A lysine on a helix of pyridoxamine 5'-phosphate oxidase from Bacillota marks the site considered here, offering a charged tip beside a patch of leucine and valine. Facing it is an 82-residue minibinder, which meets the target through its second and third helices. All structures and effects on binding described here are inferred by computation rather than observed.

The target sequence, which may be one domain of the enzyme: MSHLSFFQSLDFDNALEVVTRIFQRFPLQYGTTLGLDGHPQIRPLEFKFEKDGVLYFDTVTFYTSYKEMLVHPYVQLCICDQETMTYLRLGGRVNFTTDKEIINRCFEASPVLTSQFDKRRDFVVAYYLTEAWAEFASFSPELPTKHYELPNKYDY

The starting binder: QDYRELLREAVEAARAVLEEYDEDLDEDENEEAISEAAQVFHQAVLAIAMEAQERNSRAAGYEFVKYLDEAVEDFRRLVLAR

A model of the two together, with the target as the first chain:
């Protein structure tokens, strides 16, 4: 399926579908944190899975991004498709969890994480977003511009 | 507030969890012991991080991370010794 046909296949009235399908199709997401010095920081992050409207990620406790999120728990992620001049941004407040079922699901979703950390799961923590929002935008005239709120059970 | 002492206490809480297990653990029992210690360590770290967030200062963030780096390395050594 071409990139334009993929985006045209999305139900843009369903915010969760838009976000999850795009992150699954374009799995390299650039994620930002606020550095300890107050300057923006960026590196690849990876969405792991969605369950019951909650978007889950993981990190490793010796990563700089983990420490930055502990001090200032707000992130944004972005993918950009150069072919269609389309991007999706996702932002929210980070909430860490050590729940074993959630961490197991992160490992199931990521062969890379499994190959590197299966014997060192004690260094892996998961996180999910509250106060989440998304923005879909494109220069392609066939595609809309959309802003979404993505509340879940942890916002209440 | 002394982040060094608080983060050292987080490491010692994890050590105490491991010390309650017998020395003759099989692989599955040892993994469970490490998982319990990790949960204790990470929960303690999260509680200390909330205090650093409340202070909302660059200096508090640097101090917290400085001693967090030491605590994470100490916890790693506890795990790797198993």
């Amino acid at each position: 399926m071409s990139h334009l046909s993929f985006f045209q296949s999305l139900d843009f009235d369903n915010a969760l579908e838009v976000v999850t399908r795009i992150f699954q199709r374009f799995p390299l997401q650039y994620g930002t944190t606020l550095g300890l010095d107050g300057h923006p920081q960026i590196r690849p992050l990876e969405f792991k899975f969605e369950k019951d409207g909650v978007l889950y990620f993981d990190t490793v406790t010796f990563y700089t991004s983990y420490k930055e999120m502990l001090v200032h728990p707000y992130v944004q992620l972005c993918i950009c498709d150069q072919e269609t001049m389309t991007y999706l941004r996702l932002g929210g407040r980070v909430n860490f969890t050590t729940d074993k079922e959630i961490i197991n699901r992160c490992f199931e979703a990521s062969p890379v994480l499994t190959s590197q950390f299966d014997k060192r799961r004690d260094f892996v923590v998961a996180y999910y977003l509250t106060e989440a929002w998304a923005e879909f935008a494109s220069f392609s005239p066939e595609l809309p511009t959309k802003h979404y709120e993505l509340p879940n059970k942890y916002d209440y | 507030q002394d982040y060094r002492e608080l983060l050292r206490e987080a490491v010692e809480a994890a050590r105490a969890v491991l010390e309650e297990y017998d020395e003759d653990l099989d692989e599955d029992e040892n993994e469970e012991a490490i998982s319990e210690a990790a949960q204790v360590f990470h929960q303690a770290v999260l509680a200390i991080a909330m205090e650093a967030q409340e202070r909302n200062s660059r200096a508090a963030g640097y101090e917290f991370v400085k001693y967090l780096d030491e605590a994470v390395e100490d916890f790693r050594r506890l795990v790797l010794a198993r």

That lysine is the target's K67, and it forms a salt bridge with the binder's D69. Nearby, the binder's F64 and V65 lie against the target's L36, K67, L70 and V71. On helix 2, the binder's H42 and L46 cover the target's F96, T98 and V125. Each mutant carries one swap in the binder and is compared with the parent, meaning the best design so far.

What happens with a swap of V to Q at position 72, where the valine on helix 3 only grazes the target's T61? The mutant ranks far better and becomes the parent. The glutamine donates or accepts a hydrogen bond at the backbone of T61, while the binder's R76 loses its contact with the target's F123. The longer, polar side chain probably reaches a backbone group that valine cannot satisfy.

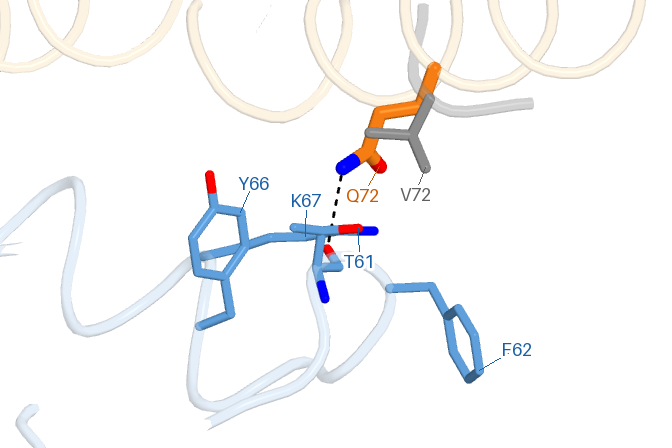
V to Q at position 72, with the old side chain in gray, the new one in orange and the target's T61, F62, Y66 and K67 in blue. Here and below, any dashes link polar atoms that lie close in one sampled model; only those that persist from model to model count as bonds in the text.

With the binder's R76 now lacking a steady partner, what does R to F at position 76 do? It is predicted to bind better, and the swap is carried forward. The ring rests against the target's F62 and F123, and the binder's V79 gains contact with the target's R120. Aromatic packing may contribute, but the gain could simply come from removing a positive charge near R120.

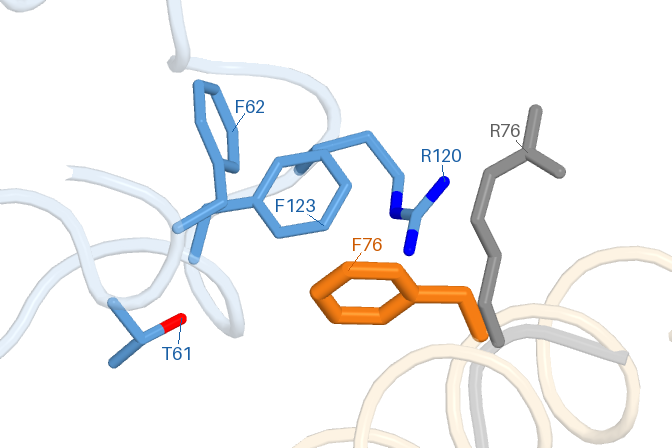
R to F at position 76, with the target's T61, F62, R120 and F123.

On helix 2, the binder's Q39 brushes the target's T98. How does Q to H at position 39 fare? It ranks about the same, so the parent stays. The histidine forms a hydrogen bond to T98, but such a bond may gain little over those both groups could make with water.

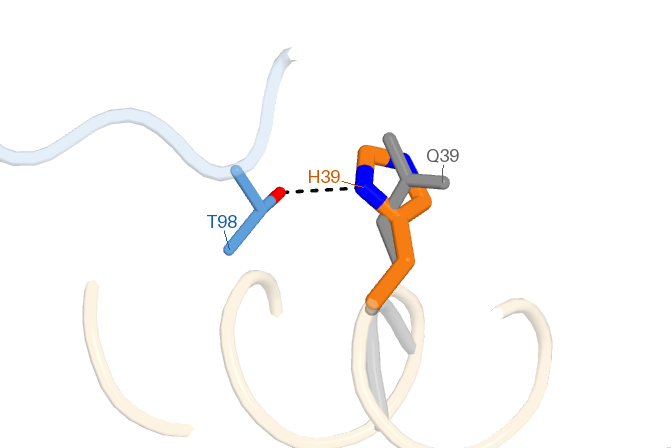
Q to H at position 39, beside the target's T98.

What about V to R at position 65, where the valine sits against the target's L36 and K67? This mutant ranks far worse and is set aside. Arginine still touches both residues, but it brings its positive charge close to that of K67. Repulsion, along with extra bulk in a snug spot, is the likely cost.

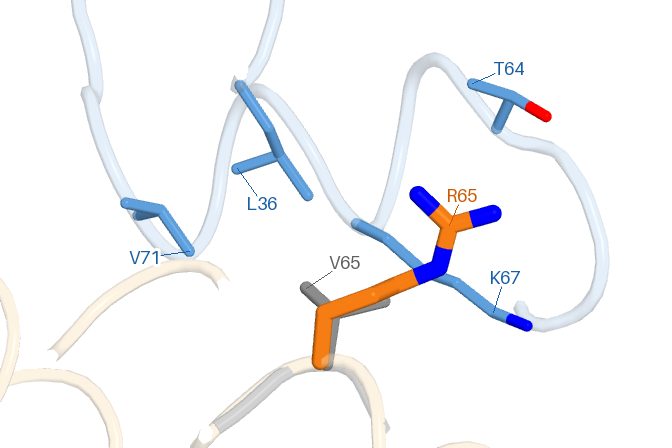
V to R at position 65, with the target's L36, T64, K67 and V71.

Does Q to T at position 39, which shortens the side chain skimming the target's T98, make a difference? The ranking hardly moves, and the parent is kept. Threonine touches T98 just as lightly, which suggests that little rests on this position.

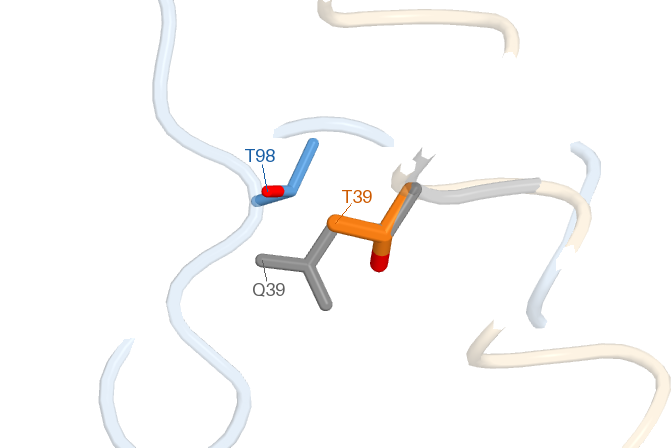
Q to T at position 39, beside the target's T98.

How does V to W at position 65 compare with the valine lodged against the target's L36 and K67? The mutant is predicted to bind far worse, so valine remains. Tryptophan keeps those contacts and adds the target's T64 and E68, but the binder's Q53 and F64 both lose touch with the target's V71. The large ring seems to gain its contacts by disturbing the fit of its neighbors.

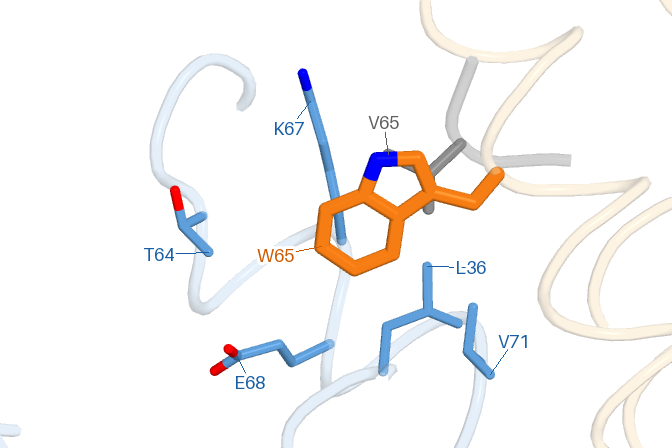
V to W at position 65, with the target's L36, T64, K67, E68 and V71.

In the parent, H42 hydrogen-bonds to the target's Y66 and lies against its F96, T98 and V125. What follows from H to R at position 42? The mutant ranks worse and is dropped. Arginine bonds to the backbone of the target's D122 and keeps V125, but gives up Y66, F96 and T98. New hydrogen bonds from the binder's Q39 and Q43 to T98 do not make up the difference, probably because a compact ring fills this space better than a flexible chain.

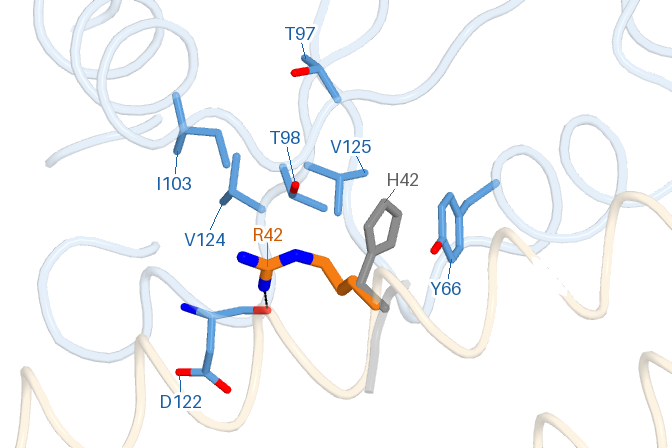
H to R at position 42, with target residues including Y66, T98, D122 and V125.

What comes of D to E at position 69, lengthening the acid that pairs with the target's K67? Predicted binding is about the same, and aspartate stays. Glutamate preserves the salt bridge and also leans on the lysine, so the position appears to accept either length of acid.

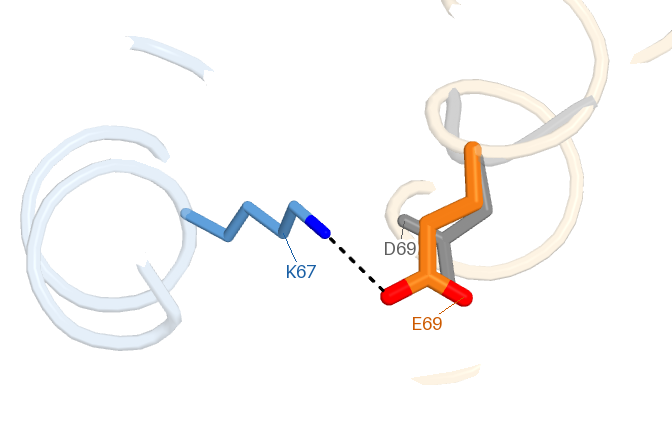
D to E at position 69, beside the target's K67.

And F to A at position 76, which removes the ring lying on the target's F62 and F123? The mutant ranks level with the parent, which is retained. Alanine makes only a glancing contact with the target's R120. The ring's packing therefore looks dispensable, and the earlier gain here more likely reflects the loss of arginine.

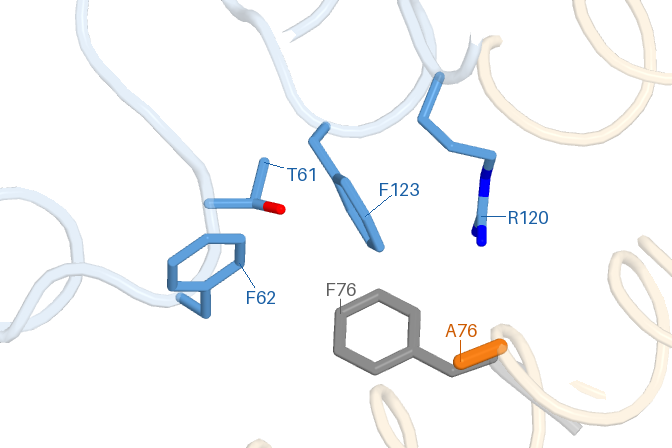
F to A at position 76, with the target's T61, F62, R120 and F123.

The binder's Q43 just reaches the target's T98. Where does Q to S at position 43 land? It ranks about even and is not adopted. Serine has the same faint contact, as might be expected at the rim of an interface. The binder's H42 also trades the target's F96 for T61 and the backbone of D122, with no evident effect.

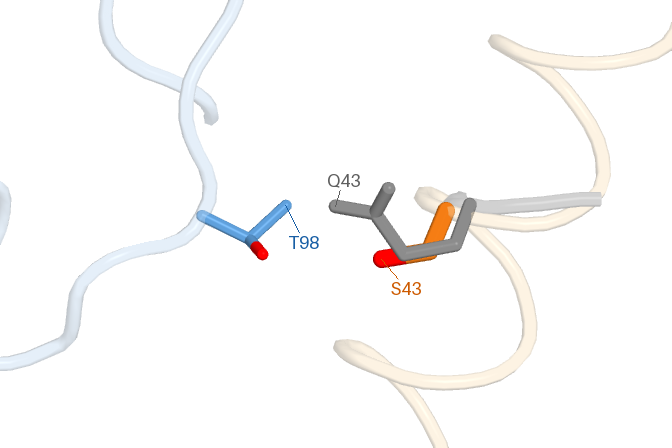
Q to S at position 43, beside the target's T98.

Does reversing a charge matter in R to E at position 77, where the arginine has no lasting contact with the target? Predicted binding is essentially unchanged, as is the parent. Glutamate finds no partner either, so this position probably lies too far from the target for its charge to count.

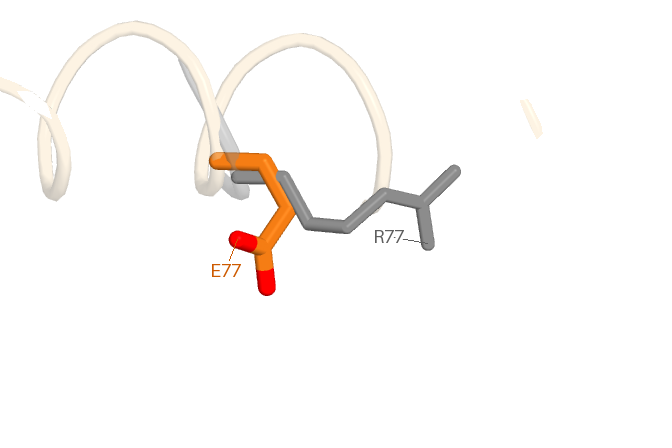
R to E at position 77, with no target residue close enough to be drawn.

What is the effect of L to V at position 68, where the leucine lightly touches the target's K67 and L70? The two designs rank alike, and leucine is kept. Valine still grazes K67 but no longer reaches L70, a contact that was presumably worth little.

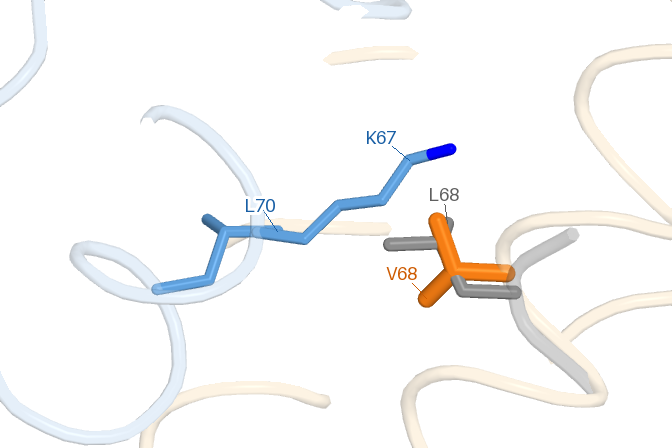
L to V at position 68, with the target's K67 and L70.

The binder's G61, on helix 3, makes slight contact with the target's L36 and V71. How does G to V at position 61 turn out? It ranks far worse, and glycine stays. Valine presses on V71, but the binder loses the hydrogen bonds from its Q53 to the target's R93 and from its R58 to the backbone of the target's D37. Its V65 also parts from the target's K67. Glycine likely lets the helix approach closely, whereas a branched side chain props it away.

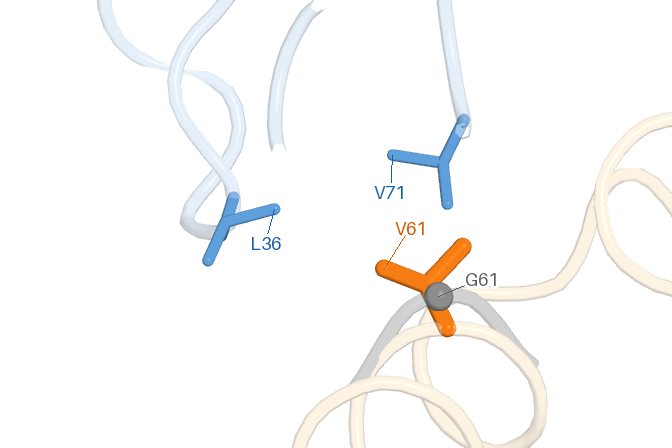
G to V at position 61, with the target's L36 and V71.

What does a hydroxyl do in F to Y at position 76, on the ring that meets the target's F62 and F123? The ranking holds steady, so phenylalanine remains. Tyrosine keeps F123 and exchanges F62 for a hydrogen bond to the target's T61. With F, A and Y ranking alike, the position seems content with quite different uncharged side chains.

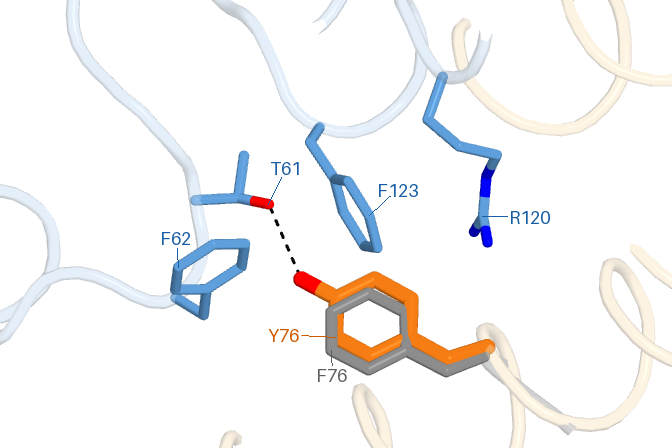
F to Y at position 76, with the target's T61, F62, R120 and F123.

On helix 2, the binder's L46 rests on the target's F96. What results from L to F at position 46? The mutant is predicted to bind better and becomes the parent. Phenylalanine keeps F96 and also reaches the target's Y66, T97, T98 and V125, probably filling a hollow that leucine leaves partly empty. The binder's H42 shifts its contacts and its Q43 bonds to T98, but both changes also occur in mutants that rank no better, so the ring is the likelier cause.

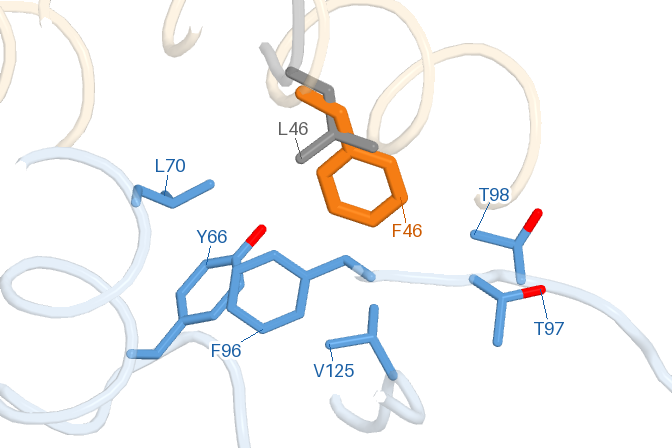
L to F at position 46, with the target's Y66, L70, F96, T97, T98 and V125.

How about E to R at position 27, where the glutamate is only just in reach of the target's K119? The mutant ranks much like the parent and is not taken up. Arginine places a positive charge near the lysine with no apparent penalty, perhaps because flexible side chains at the edge of the site stay well surrounded by water.

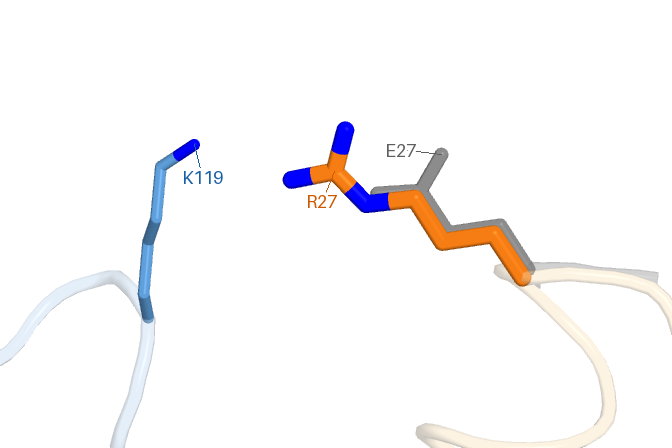
E to R at position 27, beside the target's K119.

The binder's Y62 lies on the target's L36 and hydrogen-bonds to the backbone of its D37. What does Y to N at position 62 bring? Predicted binding stays about where it is, and tyrosine is kept. Asparagine bonds to the backbone of L36 instead, which may offset the loss of the ring's contacts.

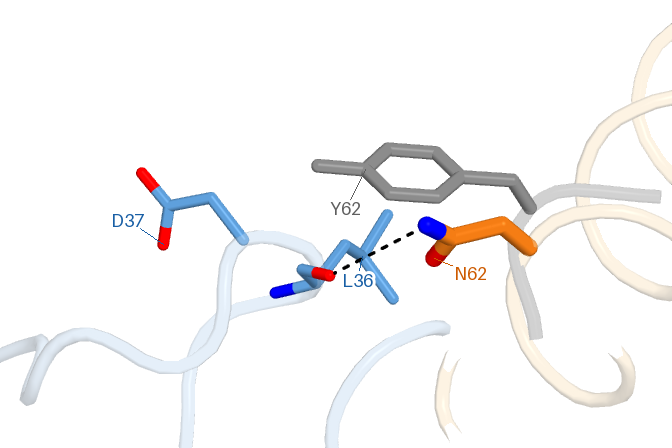
Y to N at position 62, with the target's L36 and D37.

The best design overall carries V to Q at position 72, R to F at position 76 and L to F at position 46. It ranks far better than the start, and its interface is predicted with confidence.

Its sequence: QDYRELLREAVEAARAVLEEYDEDLDEDENEEAISEAAQVFHQAVFAIAMEAQERNSRAAGYEFVKYLDEAQEDFFRLVLAR

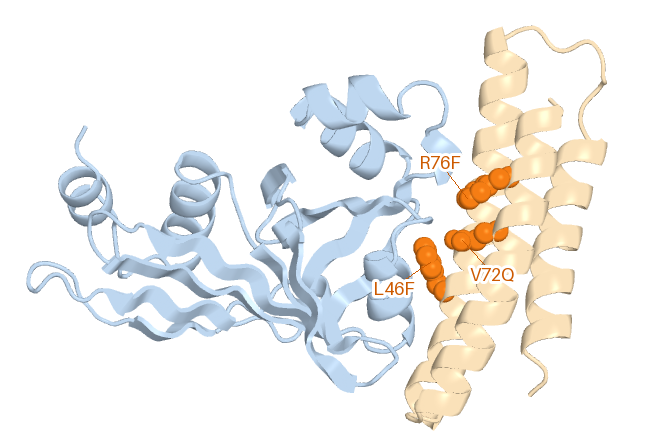
The whole final complex, with the target in pale blue, the binder in pale orange and the side chains that differ from the start as orange spheres.

Against this target, the predictions favor a binder with glutamine at position 72 to reach the backbone of the target's T61, an aromatic ring at 46 to fill the space by the target's Y66, F96 and V125, and histidine over arginine at 42. Where helix 3 passes the target's L36, K67 and V71, they favor a close fit, with glycine at 61 and a small hydrophobic residue such as valine at 65. Either acid at 69 pairs with the target's K67, and an uncharged residue is preferred to arginine at 76. The binder's E32, Q53, R58 and F64 also make contacts in the model, though no swap tests them directly.

Binder positions 27, 39, 43, 62, 68 and 77 tolerate the swaps tried, and an added hydrogen bond or contact does not by itself improve the ranking. What the predictions most disfavor is added bulk at 61 or 65, including an arginine at 65 that sets its charge beside the target's K67.